# Fitting an antibody to an Rrf2 family regulator

How does an antibody grip a surface where charged, polar and oily groups lie side by side? That is the problem posed by this site on an Rrf2 family transcriptional regulator from Spirochaetota. Its helices and loops offer carboxylates, amides and hydrocarbon, and covering a polar group costs energy unless the binder replaces the water it displaces. Every structure and binding outcome here comes from computational prediction rather than measurement.

Target sequence: MKMKLSTRTRYGLRMLIALAKKFNQGPYQISEISRLEEISEKYLGQISIILRNNGIIESTRGSQGGFYLTKDPALLNLKDIVEILEGDISLVSCSDINGECNRTSQCVTKDIWEEVNNAIKSTLSKYTLQDIVDLSNTKDGEMFYI

Starting antibody variable domains: VH: QVQLQQPGTDLVKPGASVKLSCKASGYTITERAMHWVKQRPGQGLEWIGNILPRLDKTNQNEKFKNKATLTVDKSSSTAYMHLSSLTSEDSAVYYCAILAGNASYWGQGTTLTVSS VL: DIVMTQSQKFMSTSVGDRVSVTCKASQNIYSDLAWYQQKPGQSPKALIYSASNRASGVPDRFTGSGSGTDFTLTISDVQSEDLTEYFCEQTRDDPRTFGGGTKLEIK

Computed backbone of the complex, before any changes:
């Protein structure tokens, strides 16, 4: 695992924040999101497939079509969003459910990496998409791009 | 249905402190930021700040940084604003509100009078 | 801070008329603007969110328009209960900021 979020995860979060700001306001057209977030429509389309397949967004067709969140942003946990976009948040392979350590000194450090991994997941679990929207409005939030 | 219940009035002396309450019902208080807004008679609305109850994080207008303290008691679904060192300029109606982009809900306001 | 300006503090109108209340932002707020109605002795009531979307239960005679820095609340077929005060709010950045208000009065 990289110690840096992928472009897909960063842009996917920006797409979701945009949709959250317009939750229950009807579909949000991909061309409008592309213009405001400065992300190509092609890339937003790719991200939307992942998000739709995981039940986070839905789409409507036609000239009035676009995307919308399927759930209240207050019910969408950041850990779940990151796992959908980034994949498994695992620092080492032997910390997964299958546990393939061979009982070496590297296996002795497995507990440490599991603790770090659990801390990452626990920290992400503290936030909902609505919390991120609310934080993005603060002056402190303006200094950091996700 | 979402409701924000505030006491109607409070009368206090200059220099004292007061703790204004806002009881939330019709939703889970951790779902939304709770905002506080001041309105003096004949004047516009002034945003004091908000609290994100899930994170217990506050964001305050710099004008109110040393005047107001925002808290939430999650078990009672009640938000509080503590106002300190009261002067006549603090006499106003104080609202709690959910200021969501797609909907807003306001309490009825507490009229605070600071008088000798 | 984003300054919201409602240049007309008072506007005279008659029942049945069409009136437009304006609001100007000191910088681009895209469509992140809400309109509120406030009757005397009452809390603000949401009319419009995201510049143009009517809140639930708001009559069709209220319409919002504009984007960027210039926004308009239009009331068609003004009713007597509409002769009260209107505020805009930018919802883009904290601190949230409000226009100074526009009071509609009978002519």
């Amino acid at each position: 695992m990289k110690m840096k979020l992928s472009t897909r995860t960063r842009y996917g979060l920006r797409m979701l924040i945009a949709l959250a700001k317009k939750f229950n306001q009807g579909p949000y057209q991909i061309s409008e999101i592309s213009r405001l977030e400065e992300i190509s429509e092609k890339y937003l389309g790719q991200i939307s497939i992942i998000l739709r397949n995981n039940g986070i967004i839905e789409s409507t067709r036609g000239s009035q079509g676009g995307f919308y969140l399927t759930k209240d942003p207050a019910l969408l946990n950041l850990k779940d969003i990151v796992e959908i976009l980034e994949g498994d948040i695992s620092l080492v392979s032997c910390s997964d459910i299958n546990g393939e350590c061979n009982r070496t000194s590297q296996c002795v450090t497995k507990d440490i990496w599991e603790e770090v991994n659990n801390a990452i997941k626990s920290t992400l679990s503290k936030y909902t998409l609505q919390d991120i929207v609310d934080l993005s409005n603060t002056k402190d939030g303006e200094m950091f791009y996700i | 249905q979402v409701q924000l219940q505030q006491p109607g009035t409070d009368l206090v002396k200059p220099g004292a402190s007061v703790k204004l309450s806002c009881k939330a019902s019709g939703y889970t208080i951790t779902e939304r930021a709770m905002h506080w807004v001041k309105q003096r008679p004949g004047q516009g609305l002034e945003w004091i700040g908000n609290i994100l109850p899930r994170l217990d994080k506050t964001n305050q207008n710099e004008k109110f940084k040393n005047k107001a303290t925002l808290t939430v008691d999650k078990s009672s679904s009640t938000a509080y604003m503590h106002l300190s060192s009261l002067t006549s300029e603090d006499s106003a109606v104080y609202y709690c509100a959910i200021l969501a982009g797609n909907a807003s809900y306001w309490g009825q306001g507490t009229t605070l009078t600071v008088s000798s | 801070d984003i300054v919201m300006t409602q240049s007309q503090k008072f506007m005279s109108t008659s029942v049945g008329d069409r009136v437009s209340v304006t609001c100007k932002a000191s910088q681009n707020i895209y469509s992140d603007l809400a309109w509120y109605q406030q009757k005397p002795g009452q809390s603000p009531k949401a009319l419009i969110y995201s510049a143009s979307n009517r809140a639930s239960g708001v009559p069709d005679r209220f319409t919002g328009s504009g984007s960027g820095t210039d926004f308009t609340l239009t009331i068609s077929d003004v009713q007597s209960e509409d002769l009260t005060e209107y505020f805009c709010e930018q919802t883009r950045d904290d601190p949230r900021t409000f226009g100074g208000g526009t009071k509609l009065e009978i002519k």

Residues are numbered sequentially along each chain, without an antibody numbering scheme. Antibody residues are marked heavy-chain or light-chain, and CDRs are their binding loops. Each trial edits the working design, the best so far, and is compared with it.

## Trial 1: heavy-chain position 57

Q: Heavy-chain Lys57, in CDR-H2, rests against target Leu135. True or false: changing lysine 57 to isoleucine gives a variant predicted to bind less tightly than the working design.

A: False; predicted binding is roughly equal, and the edit is not kept. Isoleucine only grazes target Leu135. Lysine's long hydrocarbon stem can already pack against a leucine, so a shorter oily side chain may have little to add.

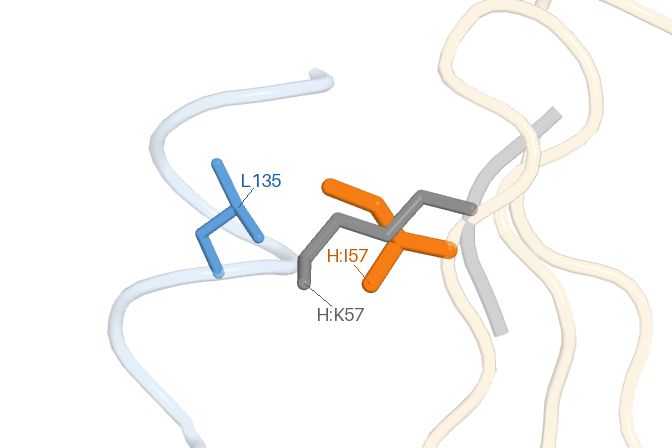
Heavy-chain lysine 57 to isoleucine beside target Leu135, with the old side chain gray, the new one orange and target residues blue. In every panel, a dashed line is a polar contact in that particular model; the text counts only contacts that most of the models share.

## Trial 2: light-chain position 95

Q: Light-chain Pro95, in CDR-L3, just brushes target Lys139. Does changing proline 95 to tyrosine enhance predicted binding?

A: No, it greatly reduces predicted binding and is discarded. The variant has no reliably modelled placement on the target. Proline restricts the backbone, so it may matter more for shaping the loop than for its faint contact.

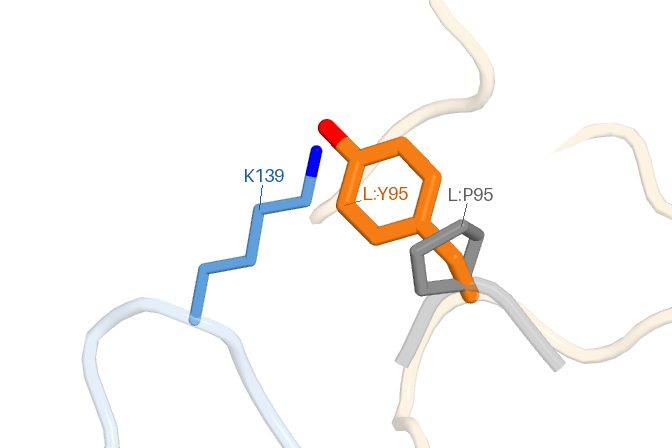
Light-chain proline 95 to tyrosine, with target Lys139.

## Trial 3: heavy-chain 102 and light-chain 94

Q: Heavy-chain Asn102, in CDR-H3, hydrogen-bonds to the backbone of target Phe23. Light-chain Asp94, in CDR-L3, lies against target Asn137 and Thr138, pairing backbone to backbone with Asn137. Would asparagine 102 to threonine plus aspartate 94 to glutamine count as affinity-maturing in the predictions?

A: No, the pair severely erodes predicted affinity, and both edits are dropped. The complex becomes too uncertain to read contacts from. Either polar attachment may have been disturbed, and this trial cannot tell which.

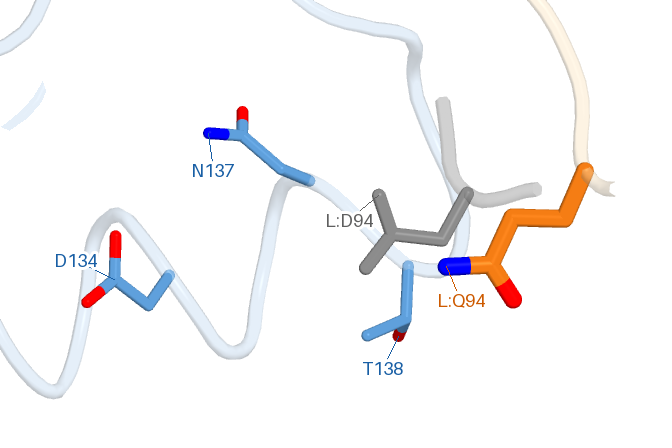
Light-chain aspartate 94 to glutamine, with target Asp134, Asn137 and Thr138.

## Trial 4: heavy-chain 100 and light-chain 94

Q: Heavy-chain Ala100, in CDR-H3, has no consistent target contact, while light-chain Asp94 meets target Asn137 and Thr138. True or false: alanine 100 to valine with aspartate 94 to glutamate is predicted to bind less tightly.

A: False; it is predicted to bind more tightly, and both edits enter the working design. The valine still has no consistent partner, and the glutamate only skims target Thr138.

However, the antibody shifts and engages the target's C-terminal tail: heavy-chain His35 packs against target Ile146, and heavy-chain Leu99 against target Tyr145. Heavy-chain Asn102 now hydrogen-bonds to target Gln25. This repositioning may explain the gain, which cannot be assigned to either edit alone.

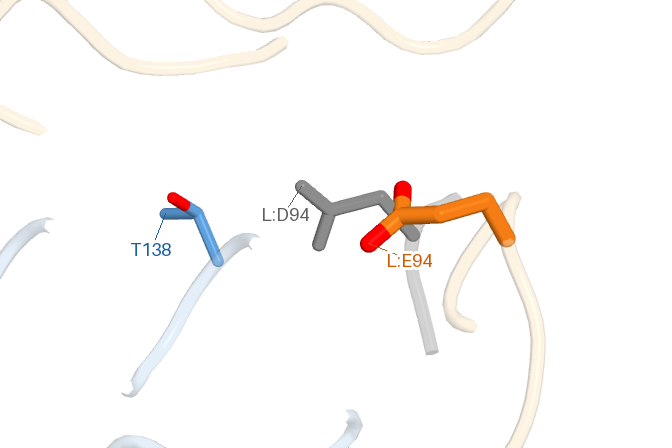
Light-chain aspartate 94 to glutamate near target Thr138, with the old binder laid onto the new pose.

## Trial 5: heavy-chain position 54

Q: Heavy-chain Arg54, in CDR-H2, lies against target Asp131 and forms a salt bridge with it. Does arginine 54 to tyrosine enhance modelled binding?

A: No, modelled binding falls sharply, so arginine stays. No dependable binding position emerges. Tyrosine can donate a hydrogen bond but has no positive charge to offer the carboxylate, which probably accounts for the loss.

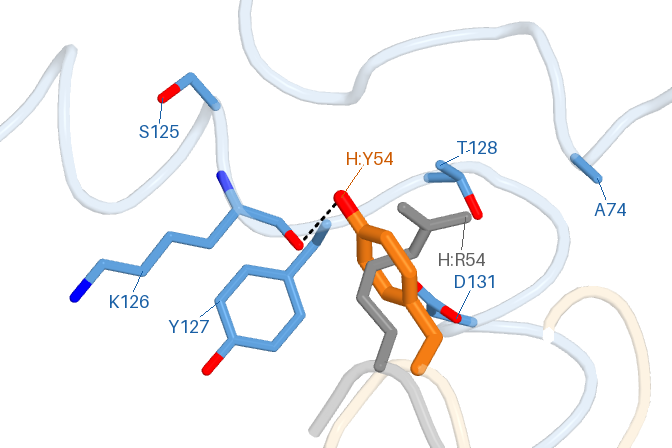
Heavy-chain arginine 54 to tyrosine, with target residues including Tyr127, Thr128 and Asp131.

## Trial 6: heavy-chain position 35

Q: Heavy-chain His35, in CDR-H1, contacts target Phe144 and Ile146. Would histidine 35 to methionine be expected to mature affinity?

A: No, expected affinity stays about flat, and the edit is set aside. Methionine makes no lasting target contact. As the antibody moves, heavy-chain Gly101 and Asn102 gain backbone hydrogen bonds with target Gln130 and Lys21, respectively, while heavy-chain Glu31 and Arg32 lose some packing. These gains and losses may cancel.

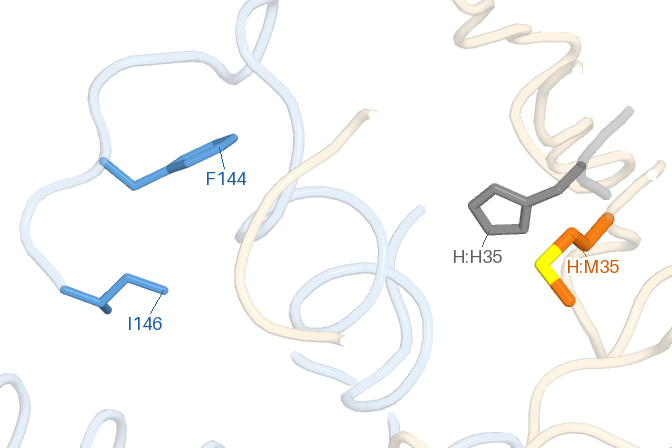
Heavy-chain histidine 35 to methionine, with target Phe144 and Ile146.

## Trial 7: light-chain position 49

Q: Light-chain Tyr49, a framework residue, sits against target Met143 and Tyr145. True or false: tyrosine 49 to phenylalanine loosens predicted binding.

A: False; predicted binding is much the same, and tyrosine is retained. The ring now meets target Gln25 in a shifted complex, and heavy-chain His35 and Leu99 lose their packing on target Ile146 and Tyr145. Neither the hydroxyl nor these tail contacts seem essential.

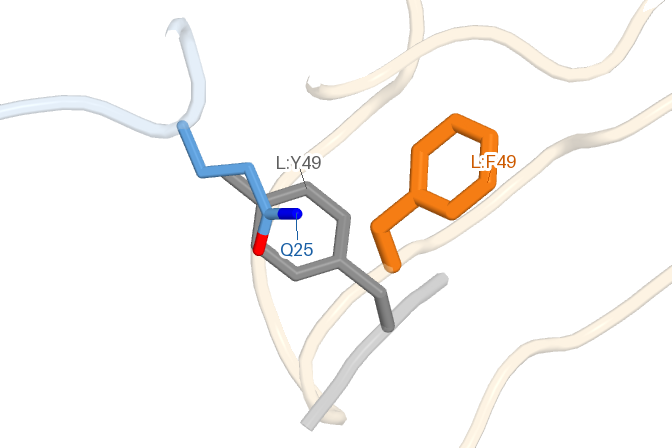
Light-chain tyrosine 49 to phenylalanine near target Gln25, with the old binder superimposed on the new pose.

## Trial 8: heavy-chain position 32

Q: Heavy-chain Arg32, in CDR-H1, forms a salt bridge with target Asp72 and both packs against and hydrogen-bonds to target Gln130. Is arginine 32 to tyrosine predicted to enhance binding?

A: No, it is predicted to weaken binding greatly and is rejected. The antibody cannot be placed with confidence. A rigid, neutral ring probably cannot stand in for a flexible, positive side chain that serves both a carboxylate and an amide.

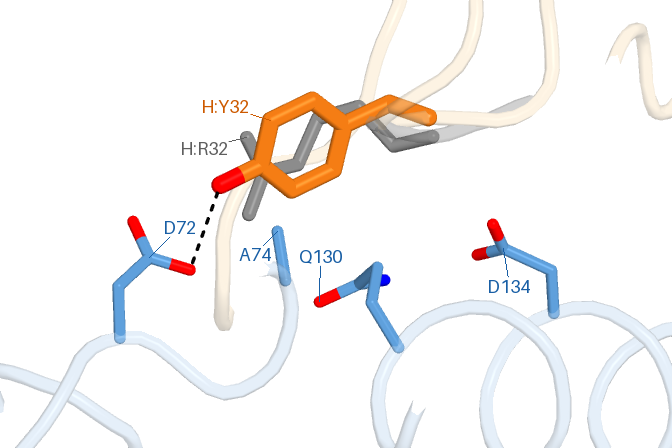
Heavy-chain arginine 32 to tyrosine, with target Asp72, Ala74, Gln130 and Asp134.

## Trial 9: heavy-chain positions 54 and 102

Q: Heavy-chain Arg54 pairs with target Asp131. Heavy-chain Asn102 hydrogen-bonds to target Gln25 and packs against it and Tyr145. Would arginine 54 to valine with asparagine 102 to histidine be affinity-maturing, as modelled?

A: No, modelled affinity drops steeply, and neither edit is kept. There is no trustworthy arrangement to inspect. Losing the salt bridge could be enough, as trial 5 suggests, so histidine's own effect remains unknown.

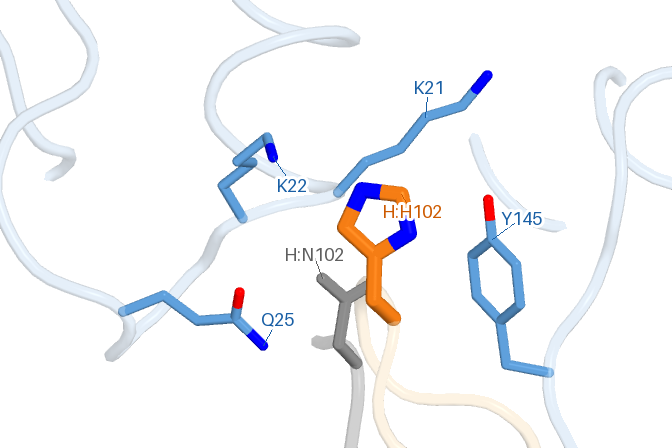
Heavy-chain asparagine 102 to histidine near target Lys21, Lys22, Gln25 and Tyr145, with the variant laid onto the earlier design's pose.

## Trial 10: light-chain position 96

Q: Light-chain Arg96, in CDR-L3, leans on target Phe144. True or false: the arginine 96 to tyrosine variant is predicted to bind less tightly.

A: True, predicted binding is weaker, and arginine remains. Tyrosine hydrogen-bonds to the backbone of target Asn137, but the antibody shifts and loses packing on target Tyr145 and Ile146. Similar losses were tolerated in trial 7, so the contacts do not fully explain the decline.

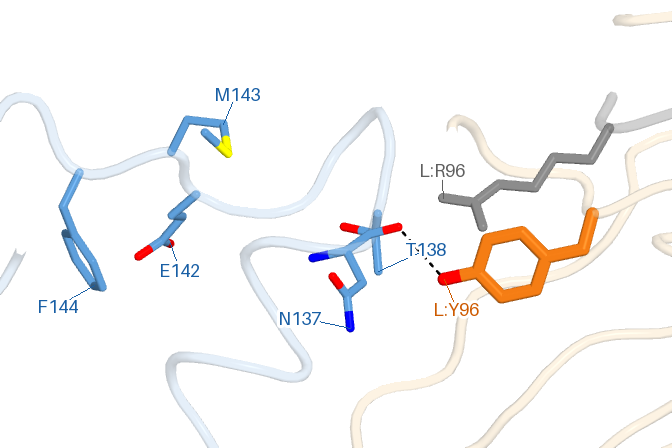
Light-chain arginine 96 to tyrosine, with target residues including Asn137, Thr138 and Phe144.

## Trial 11: light-chain position 49

Q: Light-chain Tyr49 still touches target Met143 and Tyr145. Does tyrosine 49 to glycine enhance computed binding?

A: No, computed binding is essentially unaltered, and the edit is not adopted. Glycine has no regular target contact. In the shifted complex, heavy-chain Lys57 forms a salt bridge with target Asp140, and light-chain Asn53 hydrogen-bonds to target Gln25. The ring appears dispensable, perhaps because other contacts compensate.

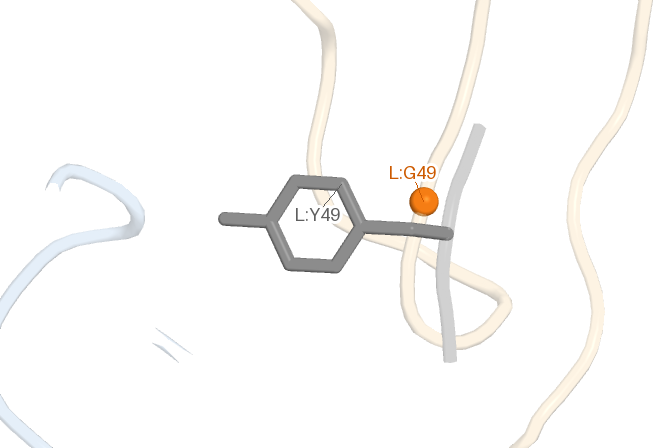
Light-chain tyrosine 49 to glycine, with the old binder laid onto the new pose and no target residue close enough to draw.

## Trial 12: light-chain position 53

Q: Light-chain Asn53, in CDR-L2, has no persistent target contact in the working design. Would asparagine 53 to threonine be expected to mature affinity?

A: Yes, it matures predicted affinity and joins the working design. Threonine itself only brushes target Lys22 and Gln25, but the antibody settles differently. Heavy-chain Asn102 trades its bond to target Gln25 for main-chain and side-chain hydrogen bonds to the backbone of target Lys21. Light-chain Glu94 packs against target Asn137, while contacts with target Tyr145 and Ile146 are lost. The benefit is probably indirect.

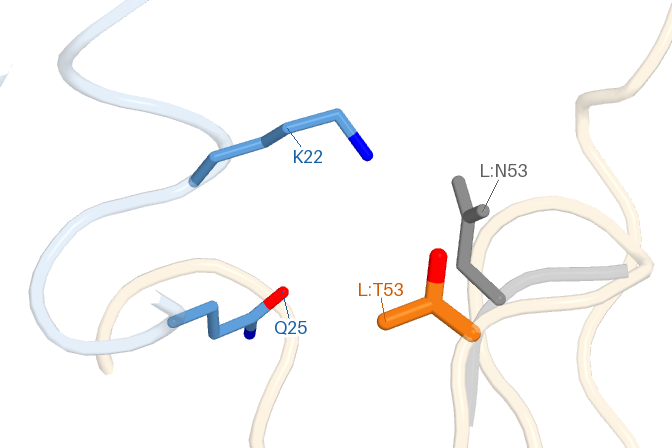
Light-chain asparagine 53 to threonine near target Lys22 and Gln25, with the old binder superimposed on the new pose.

## Trial 13: heavy-chain position 102

Q: Heavy-chain Asn102 now hydrogen-bonds to the backbone of target Lys21. True or false: asparagine 102 to aspartate is predicted to bind less tightly.

A: True, predicted binding weakens, so asparagine stays. Aspartate rests against target Gln25 without the bonds to Lys21. Heavy-chain Val100 loses its packing on target Phe23, although light-chain Ser50 gains a hydrogen bond to target Lys22. Aspartate resembles asparagine in shape, but its charged side chain cannot donate a hydrogen bond to a backbone carbonyl, a plausible cause of the loss.

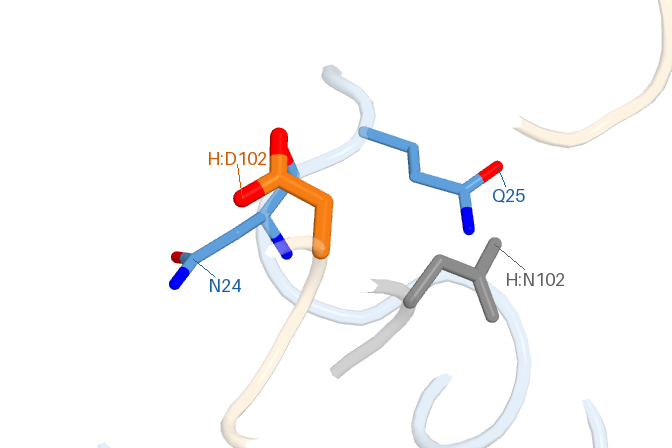
Heavy-chain asparagine 102 to aspartate near target Asn24 and Gln25, with the old binder laid onto the new pose.

## Trial 14: heavy-chain position 52

Q: Heavy-chain Leu52, in CDR-H2, packs against target Asp134 and Leu135. Does leucine 52 to isoleucine enhance predicted binding?

A: Yes, it enhances predicted binding and is carried forward. Isoleucine touches the same residues, and light-chain Tyr49 gains packing on target Gln25. Branching closer to the backbone may fit this helix surface better, though the contacts alone do not show why.

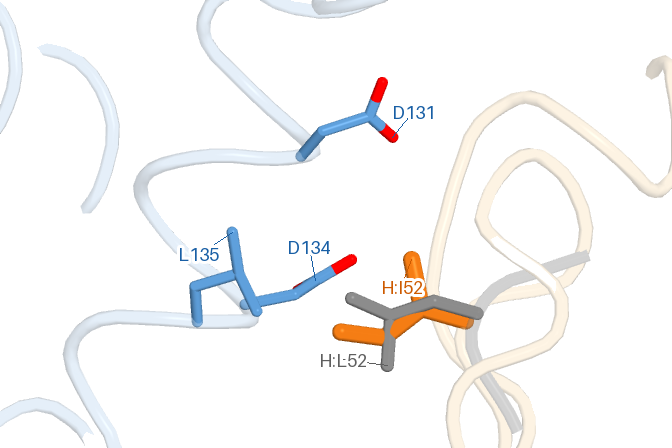
Heavy-chain leucine 52 to isoleucine, with target Asp131, Asp134 and Leu135.

## Trial 15: heavy-chain 31 and light-chain 50

Q: Heavy-chain Glu31, in CDR-H1, touches target Ala74 and sits near the like charge of target Asp72. Light-chain Ser50, in CDR-L2, grazes target Lys22 and Gln25. Would glutamate 31 to aspartate with serine 50 to phenylalanine mature predicted affinity?

A: No, predicted affinity stays roughly level, and neither edit is retained. The shorter aspartate still touches target Ala74 without the close approach to Asp72, and phenylalanine packs against target Lys22. Both look helpful, so the contacts leave the flat result unexplained.

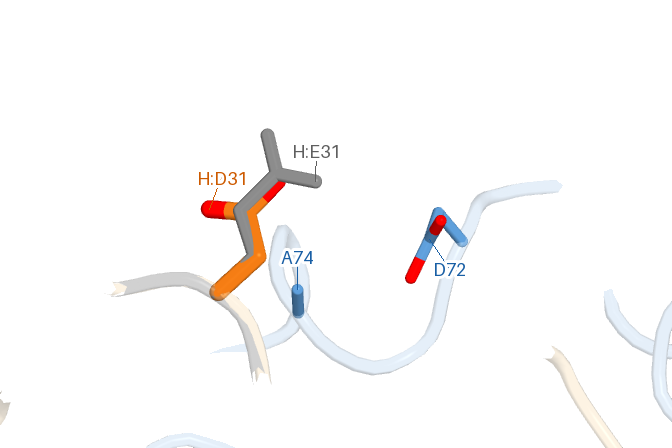
Heavy-chain glutamate 31 to aspartate, with target Asp72 and Ala74.

## What this target wants from a binder

The best design comes from trial 14. It carries heavy-chain leucine 52 to isoleucine and alanine 100 to valine, with light-chain asparagine 53 to threonine and aspartate 94 to glutamate. It is predicted to bind far better than the start, although confidence in its interface is only moderate.

Final sequences: VH: QVQLQQPGTDLVKPGASVKLSCKASGYTITERAMHWVKQRPGQGLEWIGNIIPRLDKTNQNEKFKNKATLTVDKSSSTAYMHLSSLTSEDSAVYYCAILVGNASYWGQGTTLTVSS VL: DIVMTQSQKFMSTSVGDRVSVTCKASQNIYSDLAWYQQKPGQSPKALIYSASTRASGVPDRFTGSGSGTDFTLTISDVQSEDLTEYFCEQTRDEPRTFGGGTKLEIK

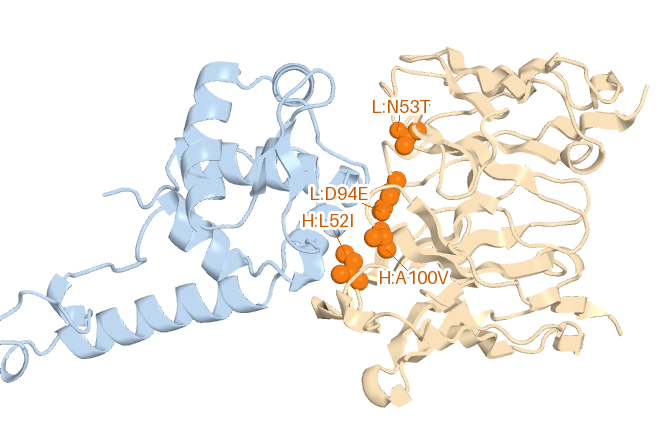
The whole final complex, with the target pale blue, the binder pale orange and side chains that differ from the start as orange spheres.

The predictions favor arginine at heavy-chain positions 32 and 54, facing target Asp72 and Asp131. Between the polar contacts they favor aliphatic packing: heavy-chain Ile52 on target Asp134 and Leu135, heavy-chain Leu55 on target Tyr127 and Leu135, and heavy-chain Val100 on target Phe23. The contribution of heavy-chain Leu55 is untested, and that of Val100 is not isolated.

They also favor the neutral amide of heavy-chain Asn102, whose backbone bonds to that of target Lys21, and a small threonine at light-chain 53. Light-chain Glu94 pairs backbone to backbone with target Asn137, though its edit is likewise never tested alone. Heavy-chain positions 35 and 57 and light-chain position 49 tolerate the replacements tried.

The predictions argue against removing the positive charge at heavy-chain 32 or 54, putting aspartate at heavy-chain 102, or replacing light-chain Pro95 or Arg96 with tyrosine. Overall, they favor preserving the salt bridges and backbone hydrogen bonds while making modest changes of shape around them.